# Fitting a helical minibinder to acylphosphatase

How does a small protein grip a surface where greasy side chains sit beside positive charges? This site on acylphosphatase poses that problem. Burying nonpolar atoms is generally favorable, but taking water from charged or polar groups costs energy unless they find new partners. Nobody has measured binding here, and every structure and outcome is a computed prediction.

The target: MSKRCVKAVVAGKVQGVWYRKAVQDQALQHGVTGYAKNLPDGQVEVMLCGEGDAVNKVATWLWQGPPNARVTHVELESLEPRDPDNFVTL

The starting 68-residue minibinder: MRKELEKIIRKYIKNENDRRLFKEDFLDAFQEKGESAKVMVDQARYHGFPKLAKKLEKFFRKRGYPLN

Computed backbone of the complex, before any changes:
Amino acid sequence: MSKRCVKAVVAGKVQGVWYRKAVQDQALQHGVTGYAKNLPDGQVEVMLCGEGDAVNKVATWLWQGPPNARVTHVELESLEPRDPDNFVTL
Amino acid sequence: MRKELEKIIRKYIKNENDRRLFKEDFLDAFQEKGESAKVMVDQARYHGFPKLAKKLEKFFRKRGYPLN
Repeated sequence: MSKRCVKAVVAGKVQGVWYRKAVQDQALQHGVTGYAKNLPDGQVEVMLCGEGDAVNKVATWLWQGPPNARVTHVELESLEPRDPDNFVTL
Repeated sequence: MRKELEKIIRKYIKNENDRRLFKEDFLDAFQEKGESAKVMVDQARYHGFPKLAKKLEKFFRKRGYPLN
């Protein structure tokens, strides 16, 4: 299967550091669609849909984040296939 | 002060989504303390908005905020 969709929940200092924008930029660079959403508990929820290799590259990058972020955990979950048109921040 | 900062941000960040994210991540968290003023300036510079950063520096220094 060449296409996949995953959901990531990212923990750490990841809100208020432009993490959602950084994820959006990475996703667009790799042709990945989905969203990055601030959660009420301080985590960021990310959905990544696209080519398997591209999705894997962005998912791996989630651990790095932008320089002022401190990512302490990334929890991944496979989703049913989806094909959103763009990558949005929420 | 908030209205003035919003006008500055609108002038120097043209992309609507980037403006929304800057507001949510930095402006909404701004407390009238030097720490949050410095964070706003540094984040603008770091994320590729040097003209915005320079304008914000001038804005905050004029109002007595420490930025170093």

The target presents a loop carrying G16, V17 and W18, followed by the positive R20 and K21 on a helix. The binder meets them mainly with its second helix, assisted by its third helix and a loop. Both chains have an R20. Each mutant is built on the working design, the best so far, and compared with it.

## R20S, F22L and F26R

What is the expected binding outcome of R20S, F22L and F26R? Probably much diminished binding, so the starting design stays.

In that design, binder R20 hydrogen bonds to target T89, while binder F22 and F26 lie against target W18, with F26 also reaching V17. Serine is far shorter than arginine, leucine lacks a ring, and the new arginine brings charge to a nonpolar patch. Any of these could matter, but the mutant cannot be placed reliably, so its contacts are unknown.

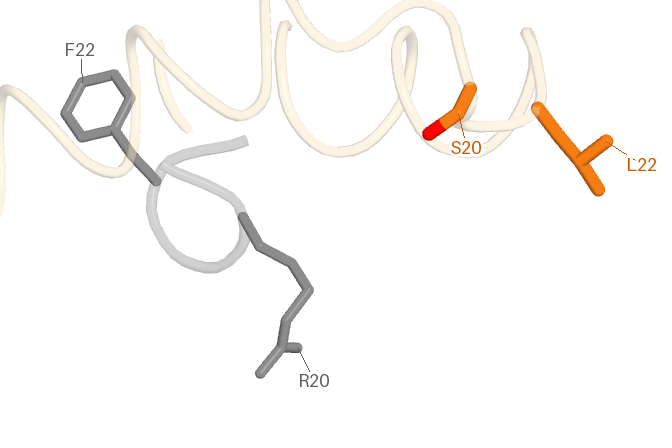
R20S and F22L, with the old binder laid onto the new pose, old side chains gray and new ones orange; target residues, blue elsewhere, are too distant to draw. The close-ups each come from a single predicted structure, whose polar contacts are dashed; a bond that most other predictions lack is treated as absent in the text.

## D25V and Y46V

True or false: D25V with Y46V would favor binding. False; predicted binding is far worse, and the pair is dropped.

Binder D25 rests on target G16 and W18, hydrogen bonds to the W18 backbone and forms a salt bridge with target R20. Valine can make neither polar interaction. On the third helix, the other valine replaces a ring that leans on target P67. No dependable complex emerges to tell these possible costs apart.

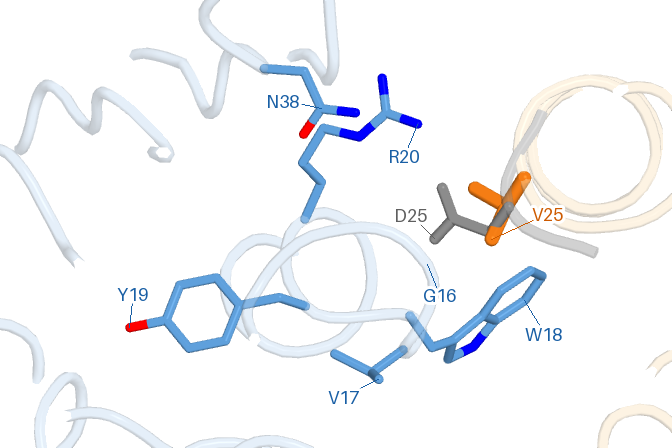
D25V beside target G16, V17, W18 and R20.

## N17Y and F26Y

Is predicted binding gained or reduced with N17Y and F26Y? Greatly reduced, and neither is kept.

The small amide of binder N17 hydrogen bonds to target Q24 and T89, where a tyrosine may not fit. F26Y adds only a hydroxyl, but burying it against target V17 and W18 without a partner could be costly. Both ideas are inferences, since the mutant's placement is uncertain.

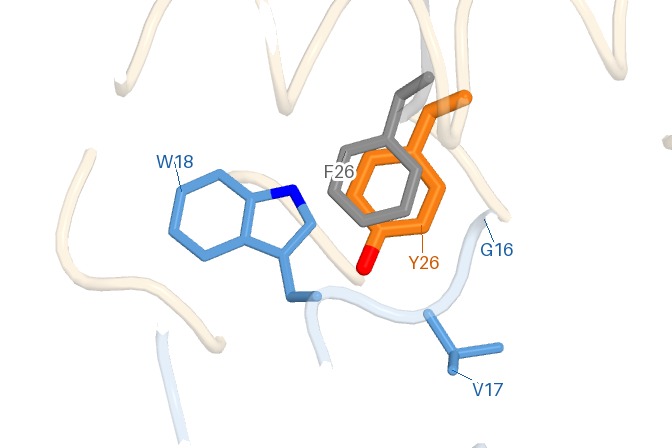
F26Y with target G16, V17 and W18.

## D18S, R20M and Y46E

Is there any binding benefit from D18S, R20M and Y46E? None. The set is a large predicted liability and is discarded.

Methionine would relieve the closeness of two positive charges, binder R20 and target R20, but would give up arginine's hydrogen bonding to target T89. Serine cannot keep the salt bridge from binder D18 to target K21, and glutamate seems a poor cover for target P67. The mutant finds no convincing position.

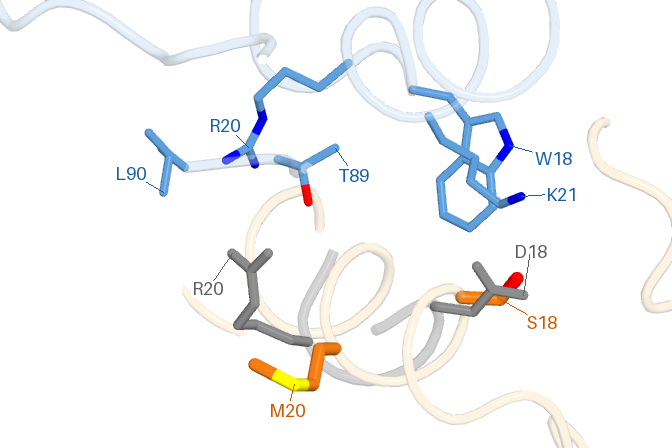
D18S and R20M near target R20, K21 and T89.

## A29G, Q43M and H47N

What should we expect from A29G, Q43M and H47N? Probably improved binding, and all three enter the working design.

On the third helix, binder Q43 only grazes target V17 and N68, whereas the flexible, nonpolar M43 settles against N68. Binder N47 meets target W18 as the histidine did. Position 29, on the second helix, has no lasting contact before or after. Meanwhile, binder D25 stops packing against target W18, though its hydrogen bond survives, and binder Y46 leaves target P67. The methionine may help, but no single replacement can take the credit.

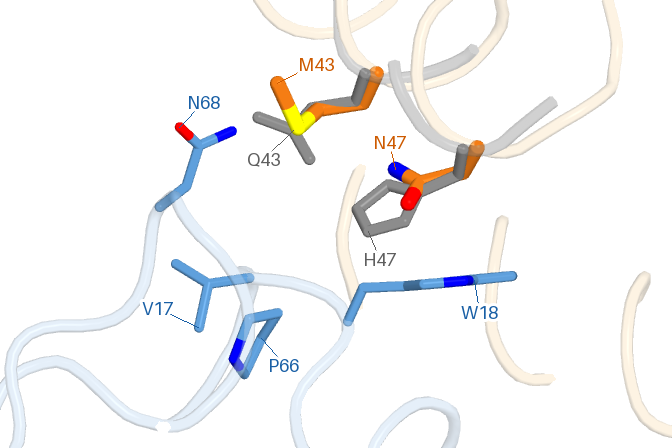
H47N and Q43M with target V17, W18, P66 and N68.

## L21Y, E24P and F26Q

True or false: L21Y, E24P and F26Q would improve on this new working design. False; they are predicted to disfavor binding strongly and are left behind.

Binder L21 nestles among target W18, K21 and T89, and binder E24 pairs with target R20. Tyrosine may crowd the first spot, while proline removes the charge and tends to break helices. Glutamine makes the partner of target V17 and W18 polar. The resulting pose is too doubtful to interpret.

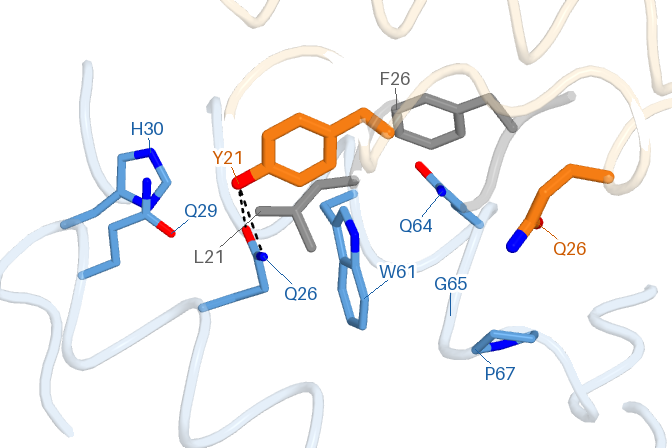
L21Y and F26Q, with the old binder overlaid on the new pose, near target Q26, H30, W61 and P67.

## L21R, E24Y and D25T

Is binding gained or reduced with L21R, E24Y and D25T? Sharply reduced in the prediction, so the working design stands.

Binder E24 and D25 both form salt bridges with target R20. This mutant removes both acids and puts a positive charge where leucine touched target K21. Poor charge matching plausibly explains why it has no settled pose.

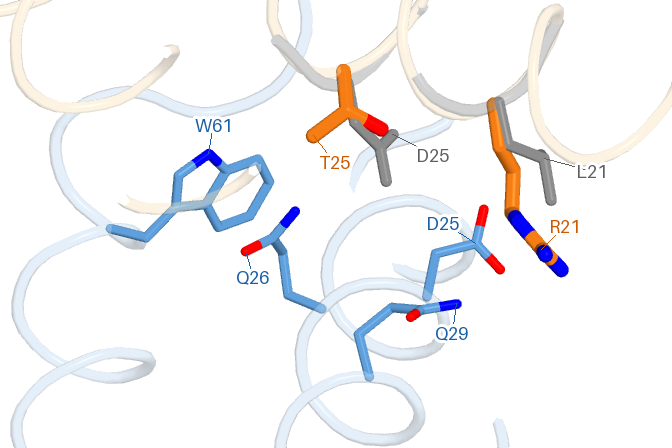
D25T and L21R, with the old binder overlaid on the new pose, beside target D25, Q26, Q29 and W61.

## L21Q, F26T and F49S

Do L21Q, F26T and F49S bring any benefit? No. Modelled binding is far worse, and none carries forward.

Binder L21, F26 and the loop residue F49 all press against target W18. Their replacements are more polar, and two are much smaller, so the nonpolar enclosure around the tryptophan probably opens. No trustworthy arrangement is found.

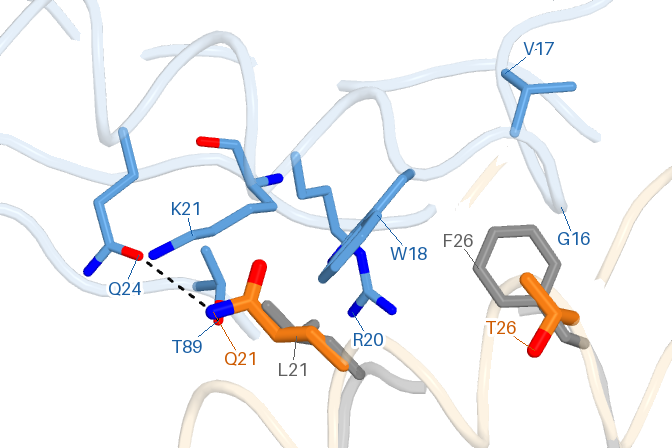
L21Q and F26T with target V17, W18, K21 and T89.

## R20K, L21D and E24D

What is the likely outcome of R20K, L21D and E24D? Greatly diminished predicted binding, so the mutant is set aside.

Two replacements preserve charge, yet lysine may not reproduce arginine's hydrogen bonds to target T89, and aspartate has less reach toward target R20. L21D is chemically the most drastic, putting an acid where leucine covers target W18. Without a reliable pose, blame remains open.

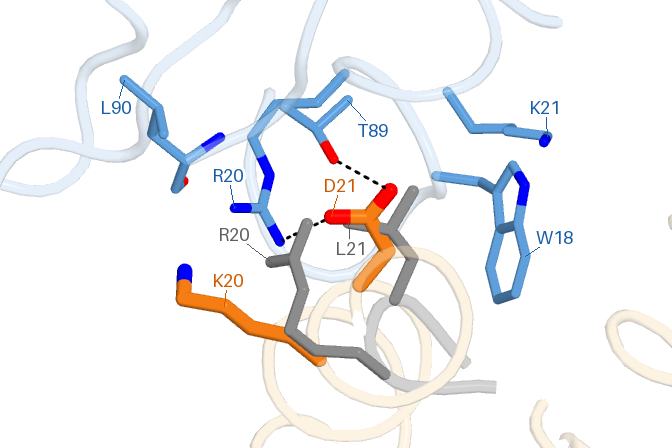
L21D and R20K near target W18, R20, K21 and T89.

## R20I, E24Y and D25S

True or false: R20I, E24Y and D25S would favor binding. False; computed binding falls steeply, and the working design is unchanged.

Isoleucine's side chain cannot hydrogen bond to target T89, and both acids facing target R20 disappear again. Serine is polar, but it may be too short to reach the backbone of target W18 as binder D25 does. Where this mutant would sit is unresolved.

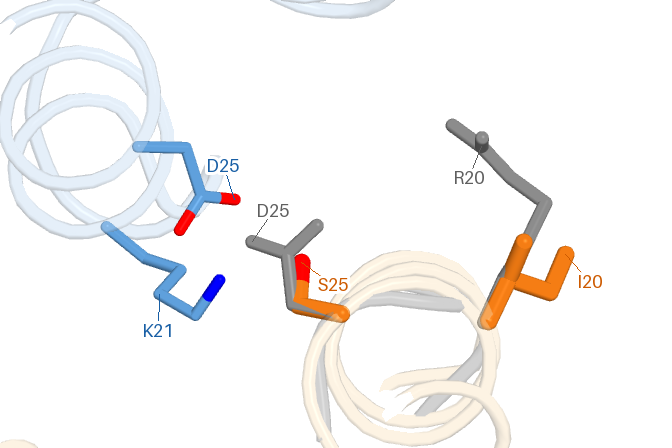
D25S and R20I, with the old binder overlaid on the new pose, near target K21 and D25.

## D18Q and F22Y

Is predicted binding gained or reduced with D18Q and F22Y? Reduced by a wide margin, and both are dropped.

Glutamine neutralizes the binder's partner for target K21, and tyrosine adds a hydroxyl to a ring touching target W18. These modest changes together leave no credible pose, suggesting that at least one position is chemically demanding.

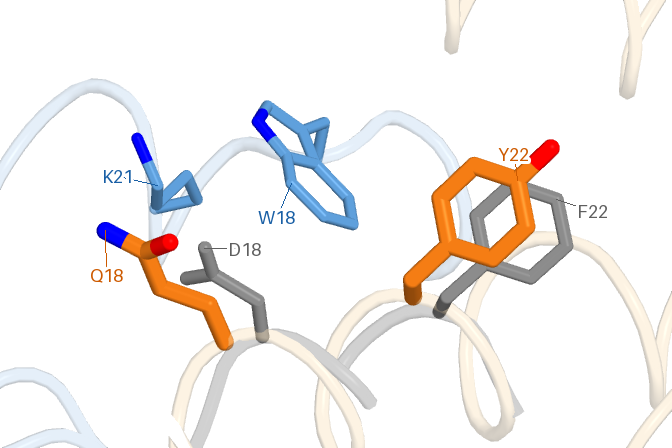
D18Q and F22Y beside target W18 and K21.

## R20I, F22L and F49L

Is there any benefit from R20I, F22L and F49L? None. They are a heavy predicted liability and are not retained.

Here the new contacts can be read. Binder L22 still touches target W18, but L49 loses that contact, and I20 gives up the hydrogen bonds to target T89. Binder M43 shifts from target N68 to W18, while binder D18 and D25 regain packing on target K21 and W18, respectively. Those gains apparently cannot repay the lost rings and hydrogen bonds.

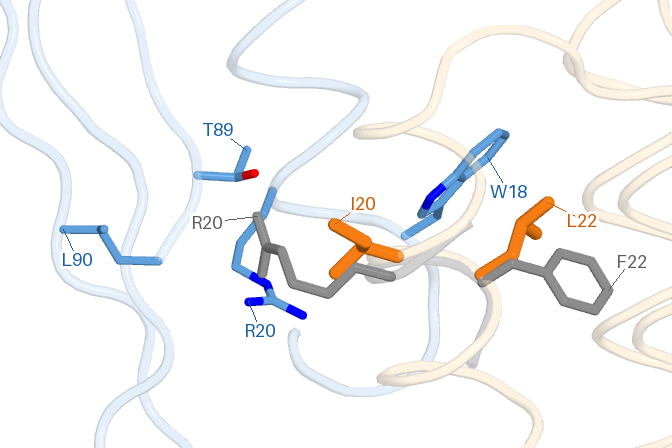
R20I and F22L with target W18, R20, T89 and L90.

## Q31I and Y46H

What is the expected binding outcome of Q31I and Y46H? Probably improved binding, and both join the working design.

Neither binder position 31, on the second helix, nor 46, on the third, holds a persistent target contact just before or after this change. The contacts do not explain the gain.

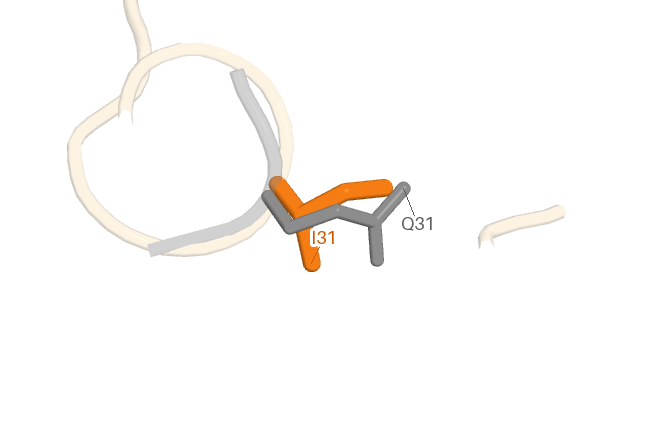
Q31I, with no target residue near enough to draw.

## M43G, N47H and K62E

True or false: M43G, N47H and K62E would favor binding. True, according to the prediction, and all three carry forward.

Glycine gives up methionine's contact with target N68, so that contact appears dispensable. Binder position 47 returns to histidine and still lies against target W18. Position 62, on the fourth helix, makes no stable contact with either side chain. A more negative binder might suit this positive site, but the replacements are not tested separately.

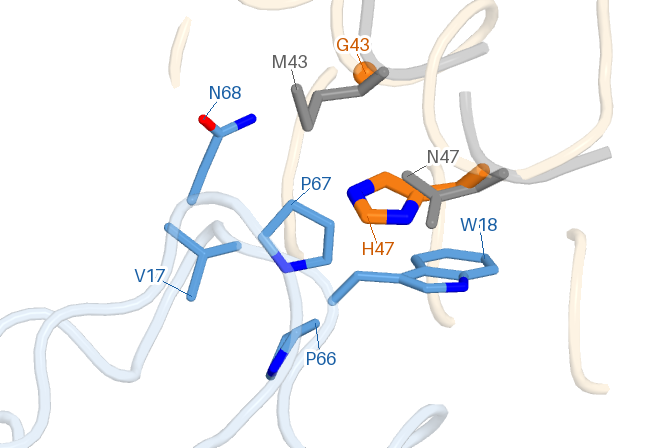
N47H and M43G near target V17, W18, P67 and N68.

## L21R, E24R and E35K

Is binding gained or reduced with L21R, E24R and E35K? It is predicted to be severely reduced, so the working design stays.

Arginines replace the leucine beside target K21 and the acid paired with target R20. In a binder loop, lysine replaces a glutamate that just brushes target K13. Each puts positive charge near positive charge, making repulsion a reasonable explanation for the lack of a clear pose.

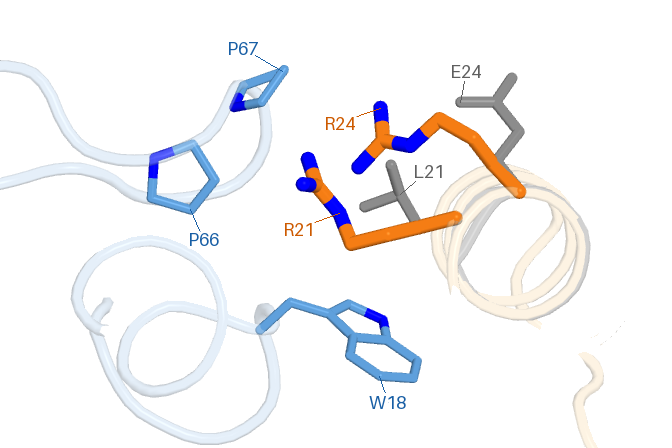
L21R and E24R, with the old binder overlaid on the new pose, near target W18, P66 and P67.

## D25Y, E35W and H47F

Do D25Y, E35W and H47F offer any benefit? No. Expected binding is far poorer, and they are discarded.

Binder H47 already touches target W18, and binder E35 scarcely reaches target K13. What larger rings do there is unknown, because the mutant docks uncertainly. Tyrosine, like valine, threonine and serine before it, removes the charge of binder D25, a plausible shared cause of these setbacks.

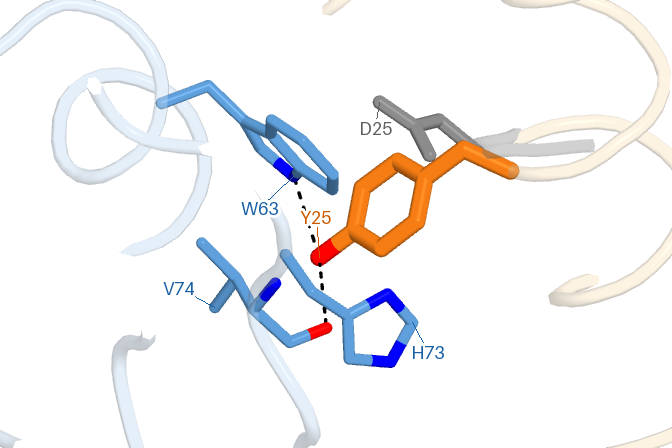
D25Y, with the old binder overlaid on the new pose, beside target W63, H73 and V74.

## What this target wants from a binder

The best design overall carries A29G, Q31I, Q43G, Y46H and K62E: MRKELEKIIRKYIKNENDRRLFKEDFLDGFIEKGESAKVMVDGARHHGFPKLAKKLEKFFRERGYPLN

Its predicted binding is far better than the starting design's, and its interface is modelled with confidence. Binder H46 now hydrogen bonds to target N68, a contact not seen when the histidine first appears.

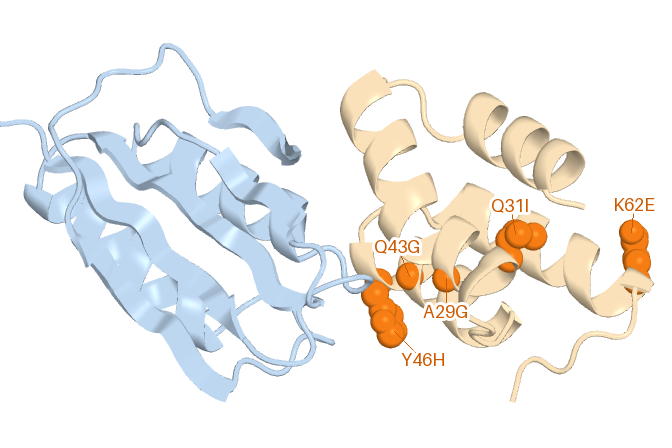
The final complex, with the target pale blue, the binder pale orange and side chains that differ from the start as orange spheres.

The predictions favor enclosing target W18 with binder L21, F22, F26 and F49, alongside histidine at 47, where asparagine is also tolerated. Around that nonpolar center, they favor acids: binder D18 for target K21, and binder E24 and D25 for target R20, with D25 also bonding to the target loop's backbone. Binder N17 and R20 supply hydrogen bonds to target T89.

They disfavor combinations that shrink the nonpolar side chains or make them polar, remove the acids, or add positive charge opposite the target's own. Because every mutant combines replacements, these preferences for individual positions remain inferences. All the predicted gains keep the second helix's main contact residues and vary the positions around them.